Side-chain changes in a nanobody designed against a BrnT family toxin

An arginine on a loop of the target, a bacterial BrnT family toxin, stands out among the aromatic residues and helical surfaces that make up the site. The binder is a 121-residue nanobody, and residues are numbered sequentially along each chain, not by an antibody scheme. All structures and binding outcomes here come from computed models of the complex, not from measurement.

Target sequence: MDHRSDSTAFEWDEANRDKNRTKHDVTDSESEQVFFNRPFVTDADEQHSENEVGYYALGRTNTGRRLFISYTIRGETVRVISARGMTSPERKEYEHATAEALETDSEV

Starting nanobody: QVQLVETGGGLVQPGGSLRLSCTASGFTFSRYAMNWVRQAPGKGLEWLSSIQAVPATKTYADSVKGRFTISRDNAKNTLYLQMNSLQPDDTAVYFCAREIRYSPGGSMDYWGQGTQVTVSS

Predicted starting complex, target first:
């Protein structure tokens, strides 16, 4: 019963587990948190891709850390490729999308 | 015109199950996160669950985690809520709601009319 609720929609294996902690000081858990927090900005990665549709996400960890995540979807699971802090342009994109949502909320 | 229509409510005994459906029209369903919210008699609104557009990441309120399952079928423009182990305090009107894209608080701009779920002996 309770073990089903602990299932994740993420795929971690030898190739990607702990990689972003080593490379960018981003834990696998922090990467997952981005997908559950708001705002969550995502789209297809247009600079991509050889044989597989890639996506990017801009979001926040539970502590508010702002991350860029590069990922793909396999079946119903997310496979994280890269996770790191946002660059300046990415932060501006994130803030701009969020500002537009706040304007919509005000009008309601 | 954005429309959301909930179906599948009804009377069920304690411990029973129901599956709610929400059919969407008038917008690109596959681009929006969707939510289930309920209102028990004389009570305020209680958020239950969200599902993102892509990826279809699911979140649940503690009160329903492990008993309720949110899902979506973008080809059918339909959101679902599978409700198991229902108890009398799950009695409420259940609404589906569209989430404003990129909303920091997950604010919802369009709501269905709701479907009544009654859990009683």

In the starting model, the binder's Ser50 and Glu99 meet target Arg38. Its CDR2 loop lies against target aromatics including Phe35, Phe36 and Phe40, while CDR3 reaches the helical stretch from target Ala97 to Asp105. Each round changes the parent, meaning the best design so far.

Round 1 tests S50T+G106E. Binder Ser50 hydrogen-bonds to target Arg38, which binder Gly106 only grazes. Carrying both changes, the binder is predicted to be impaired in binding relative to the parent. No reliable pose emerges, so contacts cannot explain the result, but adding an acid near the arginine evidently guarantees no benefit.

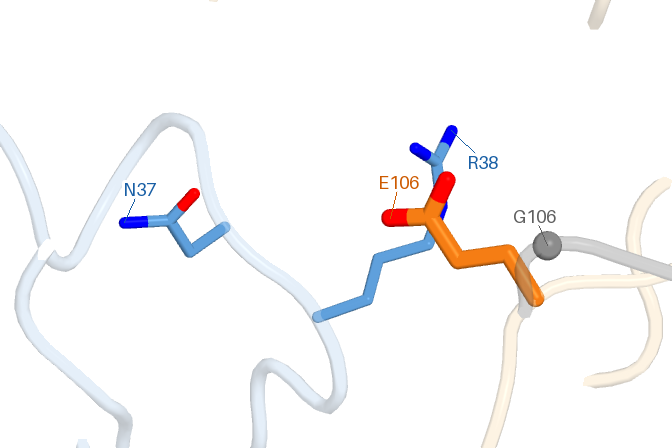
G106E is overlaid on the parent's pose near target Asn37 and Arg38, with the old side chain gray, the new one orange and target residues blue. These views use one predicted model apiece and draw its polar contacts as dashes; the discussion ignores those that don't recur across predictions.

Round 2 makes I100S+S103A. Binder Ile100 rests on target Ala101 and Asp105, and binder Ser103 lightly touches both, along with target Arg38 and Pro39. Predicted affinity is lowered, and the complex is not modelled with confidence. Lost nonpolar bulk at 100 or the missing hydroxyl at 103 could be responsible.

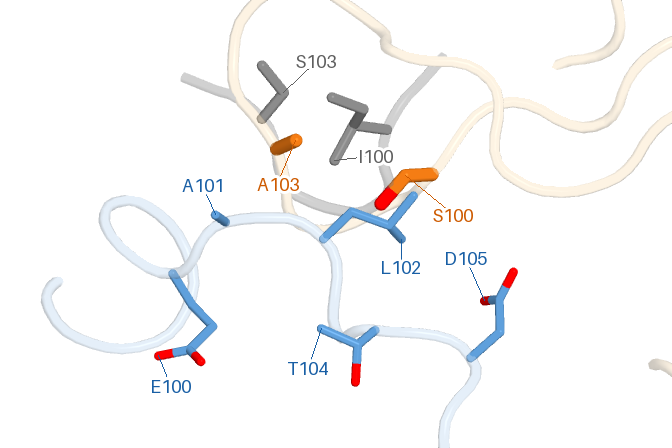
I100S+S103A is shown with target Glu100, Ala101, Thr104 and Asp105.

Round 3, Y102F+S103A, removes the hydroxyls from that same serine and from binder Tyr102, which lies against target Val41 and Ala97. As a result, computed affinity is lost. With no dependable pose, the two changes cannot be told apart.

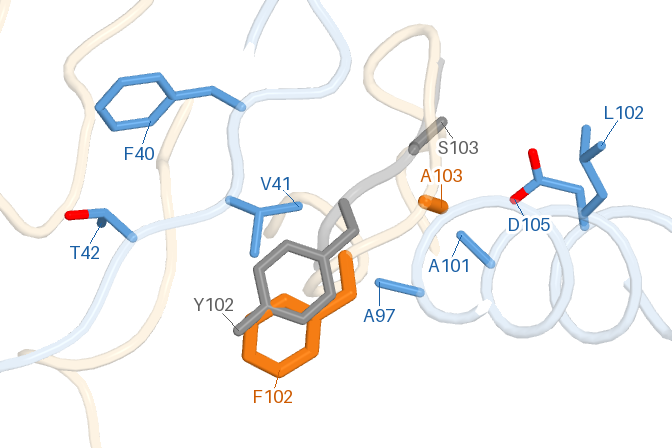
Y102F+S103A is overlaid on the parent's pose near target Val41, Ala97 and Ala101.

Round 4 introduces P104F+G105R in CDR3. Binder Pro104 contacts target Thr98 and Leu102, while Gly105 skims target Arg38. The variant is predicted to bind more tightly and becomes the parent. Phe104 keeps the proline's partners and adds target Pro39, Ala101 and Asp105, and both new residues form backbone hydrogen bonds to Asp105. Elsewhere, binder Arg31 gains a salt bridge to target Asp43 and binder Tyr60 meets target Ser5, although Ser50 loses its bond to Arg38. The large ring plausibly fills space between the target's loop and helix, but neither change is isolated.

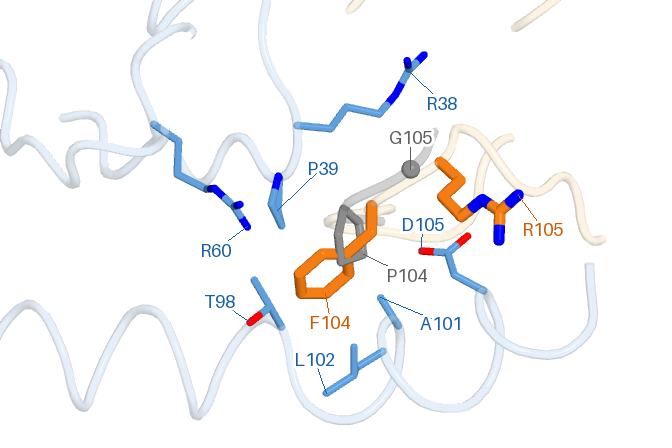
P104F+G105R is shown with target Pro39, Thr98, Ala101, Leu102 and Asp105.

Round 5 applies S107E to a binder serine that hydrogen-bonds to target Asp105. With this change, modelled binding is essentially unchanged, and the parent stays. Glu107 touches Asp105, bringing like charges together. Binder Ser103 trades a hydrogen bond to Asp105 for one to target Arg38, and Phe104 loses its backbone bond, so the interface seems to absorb the charge by rearranging.

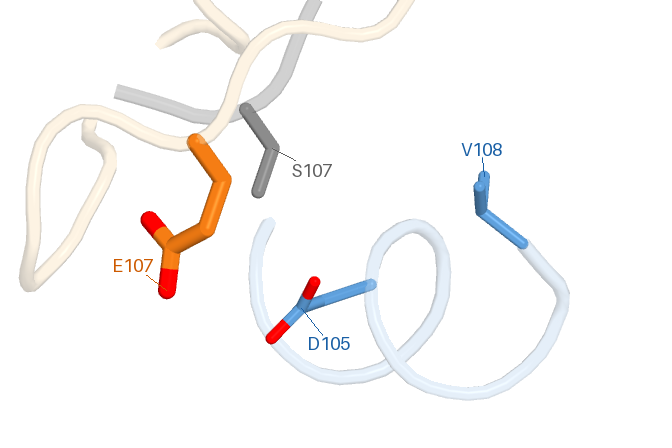
S107E is shown with target Asp105 and Val108.

Round 6 considers A56T, where the CDR2 alanine has only glancing contact with target Ser7 and Thr8. Predicted affinity is neither raised nor lowered, and the change is dropped. Thr56 still hardly reaches Thr8, suggesting a peripheral position. The contacts of binder Arg31 and Tyr60 disappear without evident cost.

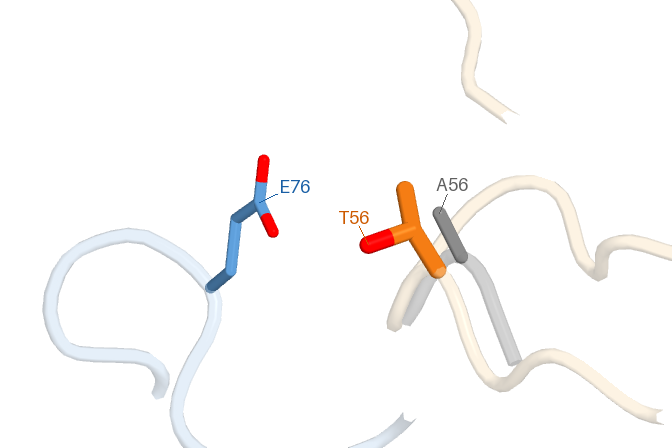
A56T is shown with target Glu76.

Round 7 makes T57I+S107T. Binder Thr57 hydrogen-bonds to target Thr8 and leans on target Phe36, while Ser107 bonds to target Asp105. Affinity is gained in the prediction, and both changes carry forward. Ile57 gives up the hydrogen bond and sits against target Phe10 and Phe36, while Thr107 preserves the bond to Asp105. Binder Pro55 and Thr59 also pick up target Ile73 and Phe36, respectively. A nonpolar side chain probably suits this aromatic patch, though Thr107 may contribute.

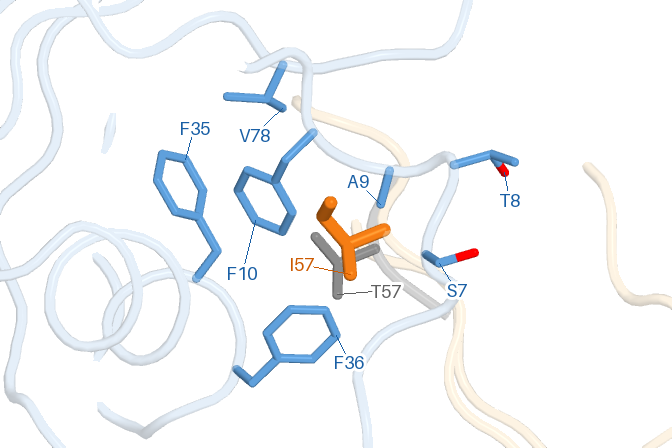
T57I is shown with target Thr8, Phe10, Phe35 and Phe36.

Round 8 tests V54Y+T59I, where binder Val54 touches target Tyr55 and binder Thr59 touches target Phe36. The variant is expected to bind more loosely than the parent. Yet Tyr54 adds a hydrogen bond to Tyr55 and reaches target Ile73, and Ile59 retains Phe36. The contacts do not explain the decline.

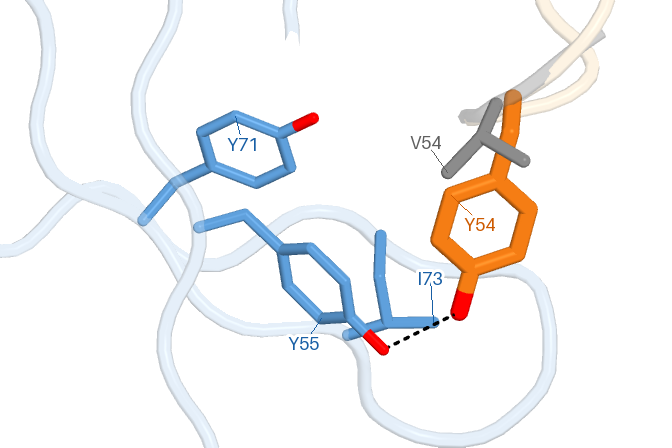
V54Y is shown with target Tyr55, Tyr71 and Ile73.

Round 9 introduces F104V+R105P. Binder Phe104 spans target Pro39, Thr98, Ala101 and Leu102 and bonds through the backbone to Asp105, while binder Arg105 brushes target Arg38 and Asp105. Carrying this pair, the binder is severely impaired in predicted binding and has no reliable pose. Valine offers less surface, and proline restricts the backbone and lacks an amide hydrogen, so either could unsettle CDR3.

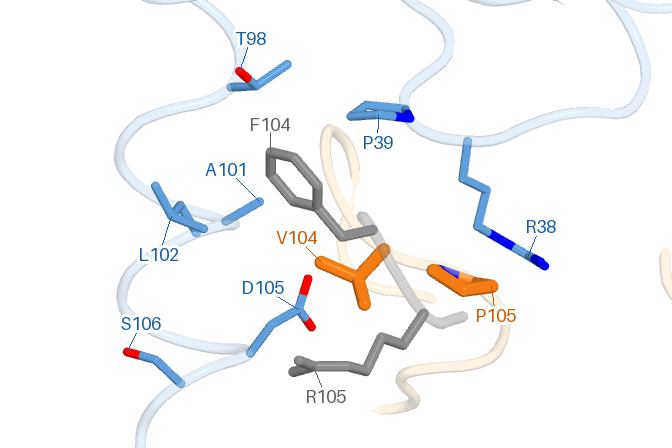
F104V+R105P is overlaid on the parent's pose near target Pro39, Leu102 and Asp105.

Round 10 makes Y102I alone, at a binder tyrosine now touching target Val41, Ala97 and Thr98. Relative to the parent, computed affinity is sharply lowered. Ile102 loses those partners and meets only target Ala101, which binder Ile100 relinquishes. The shorter, branched side chain apparently cannot bridge the target's strand and helix as a ring does.

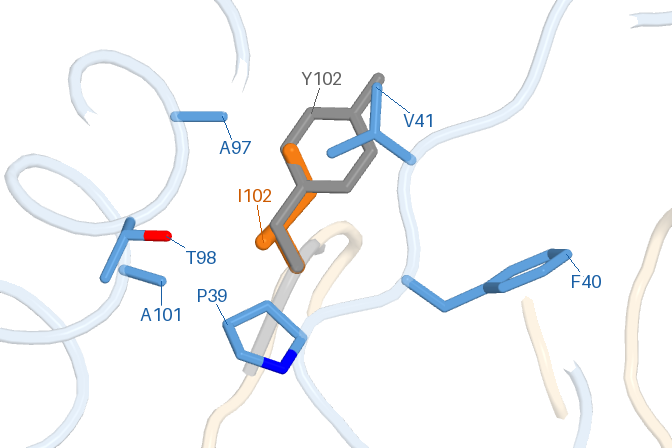
Y102I is shown with target Val41, Ala97, Thr98 and Ala101.

Round 11 applies A53V to a CDR2 alanine with no consistent target contact. As a result, predicted affinity is gained, and this variant becomes the parent. Val53 reaches target Phe40. Binder Val54 shifts from target Tyr55 to Phe40 and Tyr71, while binder Pro55 leaves target Phe35 and Phe40. The added methyl groups likely help the loop settle onto this aromatic surface.

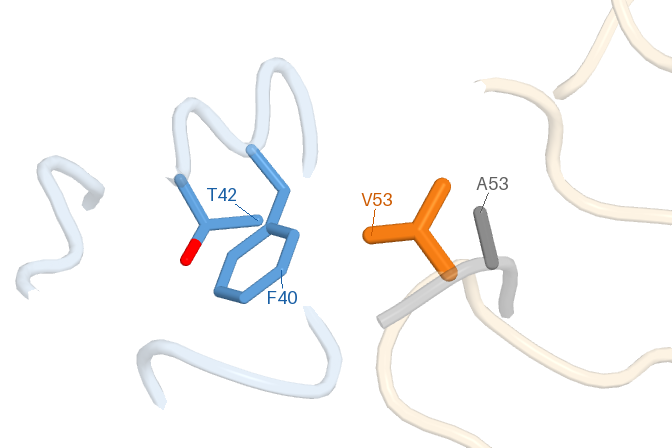
A53V is shown with target Phe40 and Thr42.

Round 12 tests Y102F. Binder Tyr102 now contacts target Val41, Ala97, Glu100 and Ala101, with a backbone hydrogen bond to Thr104. In predicted binding the variant is probably indistinguishable from the parent, which is retained. Phe102 touches target Val41, Ala97 and Thr98, so the ring seems to matter more than the hydroxyl. This casts suspicion on S103A in round 3, although the parent there differs.

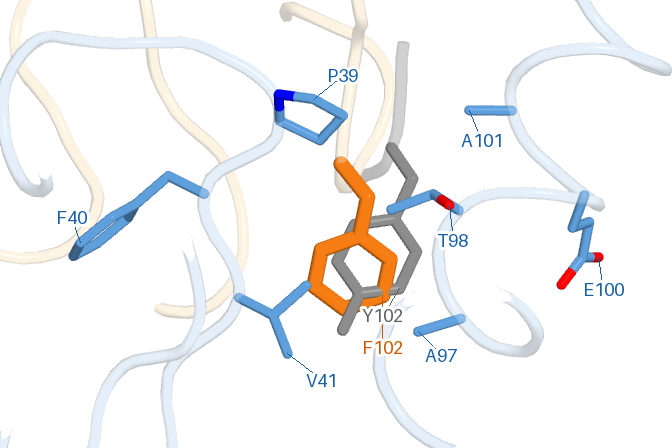
Y102F is shown with target Val41, Ala97, Thr98, Glu100 and Ala101.

Round 13 makes E99D+F104V. Binder Glu99 forms a salt bridge with target Arg38, and Phe104 covers target Pro39, Thr98, Ala101 and Leu102. With both side chains shortened, modelled binding is greatly impaired. Asp99 keeps the bridge, while Val104 loses Ala101. Reduced packing would agree with round 9, but the shorter acid may also constrain the fit.

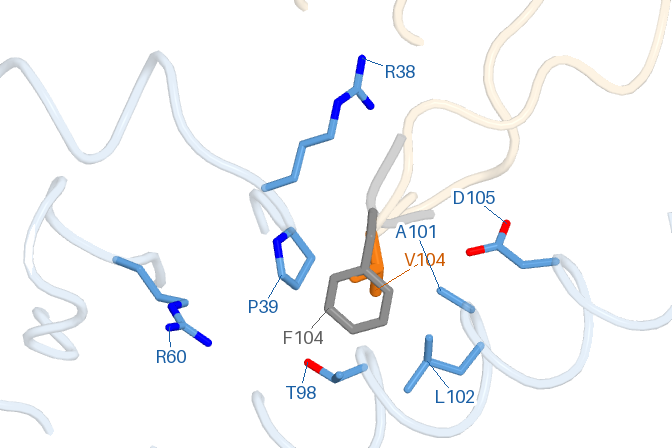
F104V is shown with target Pro39, Thr98, Ala101 and Leu102.

Round 14 considers S50N+S103I. Both binder serines lie at the edge of contact with target Arg38, and Ser103 also skirts target Pro39, Ala101, Thr104 and Asp105. Predicted affinity falls far below the parent's, and no trustworthy pose results. Position 103 may lack room for isoleucine, although Asn50 could equally be at fault.

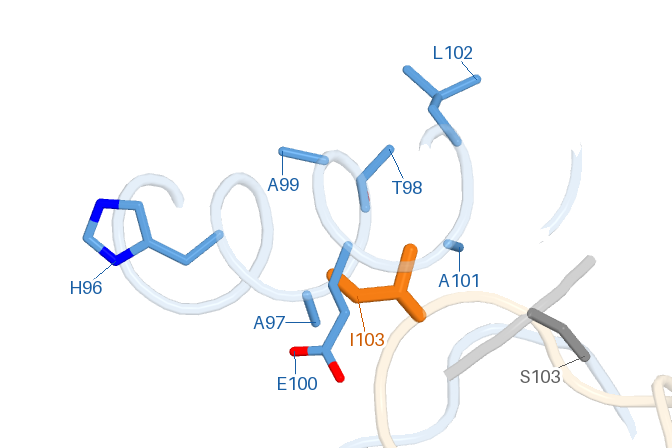
S103I is overlaid on the parent's pose beside target residues His96 through Leu102.

Round 15, E99D+G106N, alters the binder glutamate paired with target Arg38 and the glycine that grazes it. Much of the computed affinity is lost. Asp99 holds the salt bridge and Asn106 adds a hydrogen bond to Arg38, but binder Val53 and Val54 leave target Phe40, and Phe104 leaves target Ala101. The new polar arrangement may come at the expense of packing in both loops.

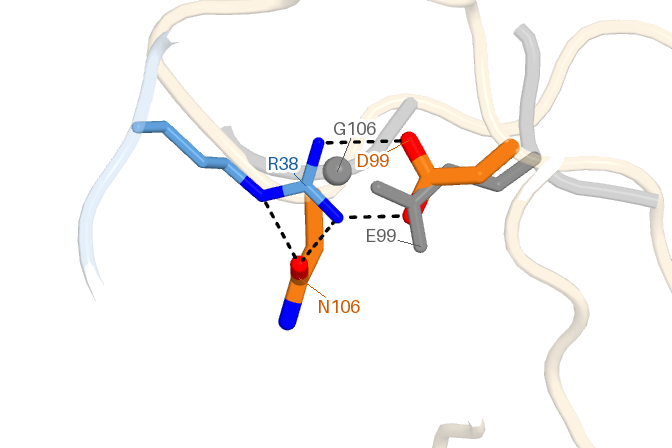
E99D+G106N is shown with target Arg38.

Round 16 introduces I57W+F104E. Binder Ile57 nestles against target Phe10, Phe35 and Phe36, and Phe104 lies between target Pro39 and the helix. The variant is predicted to bind far more loosely, and its placement is uncertain. Tryptophan may be too large for the aromatic patch, and a charged glutamate would be costly to bury in place of the phenylalanine.

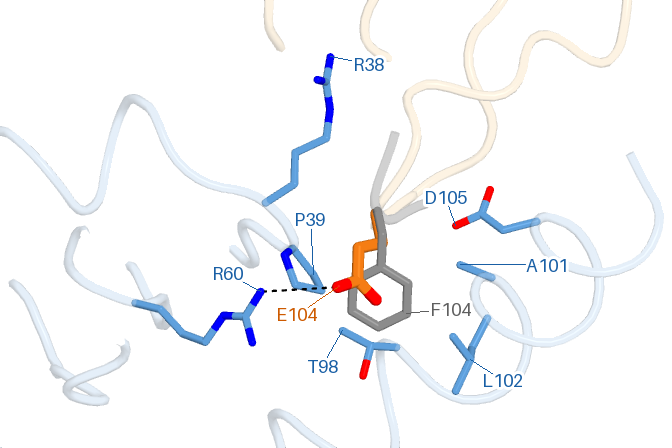
F104E is shown with target Pro39, Ala101, Leu102 and Asp105.

Round 17 tests V54M+E99S. Binder Val54 rests on target Phe40 and Tyr71, and Glu99 pairs with target Arg38. Carrying these changes, the binder is heavily impaired in predicted binding and cannot be placed reliably. Serine cannot form the salt bridge, a plausible cause, though the longer methionine may also fit poorly.

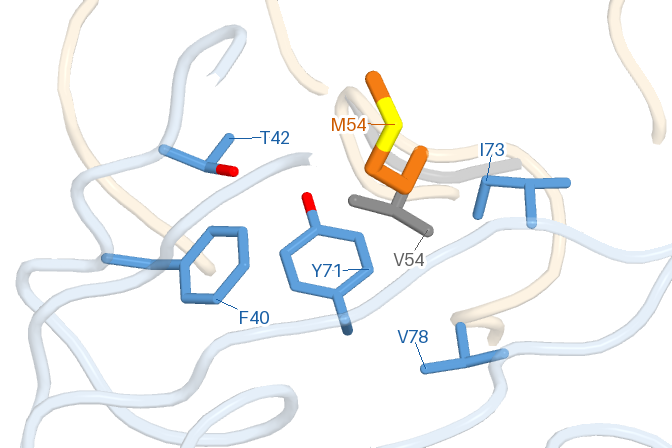
V54M is overlaid on the parent's pose near target Phe40, Tyr71 and Ile73.

Round 18, Y102P+F104L, replaces the binder rings that link target Val41 and Pro39 to the helix. Relative to the parent, expected affinity is greatly lowered. Pro102 touches only target Glu100 and Ala101, and Leu104 keeps target Ala101 and Leu102 but loses Pro39 and Thr98. New backbone hydrogen bonds from binder Leu104 and Arg105 to target Asp105 apparently fail to offset the lost aromatic reach.

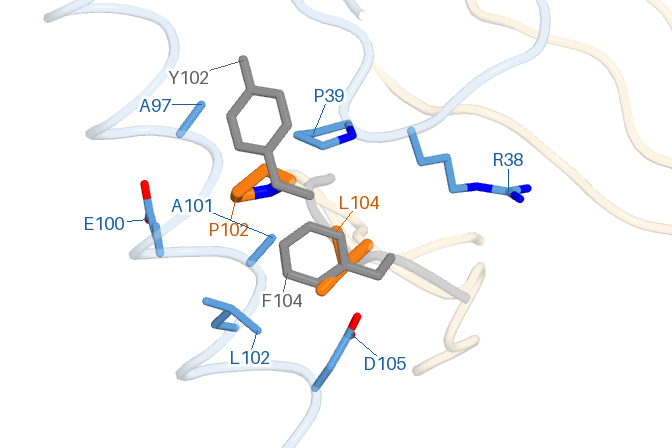
Y102P+F104L is shown with target Pro39, Glu100, Ala101, Leu102 and Asp105.

The best design overall is that of round 11, carrying A53V+T57I+P104F+G105R+S107T. It is predicted to bind far better than the start, and its interface is modelled with confidence.

Final nanobody: QVQLVETGGGLVQPGGSLRLSCTASGFTFSRYAMNWVRQAPGKGLEWLSSIQVVPAIKTYADSVKGRFTISRDNAKNTLYLQMNSLQPDDTAVYFCAREIRYSFRGTMDYWGQGTQVTVSS

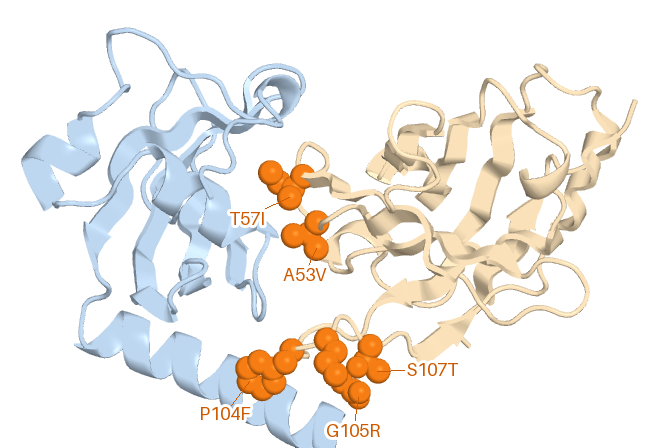
The final complex is shown with the target pale blue, the binder pale orange and the side chains that differ from the start as orange spheres.

The predictions favor a binder that covers two largely nonpolar surfaces while pairing with target Arg38. In CDR2, they favor compact aliphatic side chains: valines at 53 and 54 against target Phe40, and isoleucine at 57 against target Phe10, Phe35 and Phe36. In CDR3, they favor tyrosine or phenylalanine at 102 to reach target Val41 and Ala97, phenylalanine at 104 between target Pro39 and the helix, and glutamate at 99 for the salt bridge. Single changes support the preferences at 53 and 102, whereas the others rest on paired changes. Binder positions 56 and 107 tolerate the substitutions tried.

The predictions disfavor losing the ring at binder position 102. With the same caution about pairs, they also disfavor a smaller or charged residue at 104, a shorter one at 99, bulkier residues than valine at 54 or isoleucine at 57, proline at 102 or 105, and replacement of the binder's Ser50, Ile100, Ser103 or Gly106. Extra hydrogen bonds do not rescue modelled binding in the variants that give up nonpolar packing.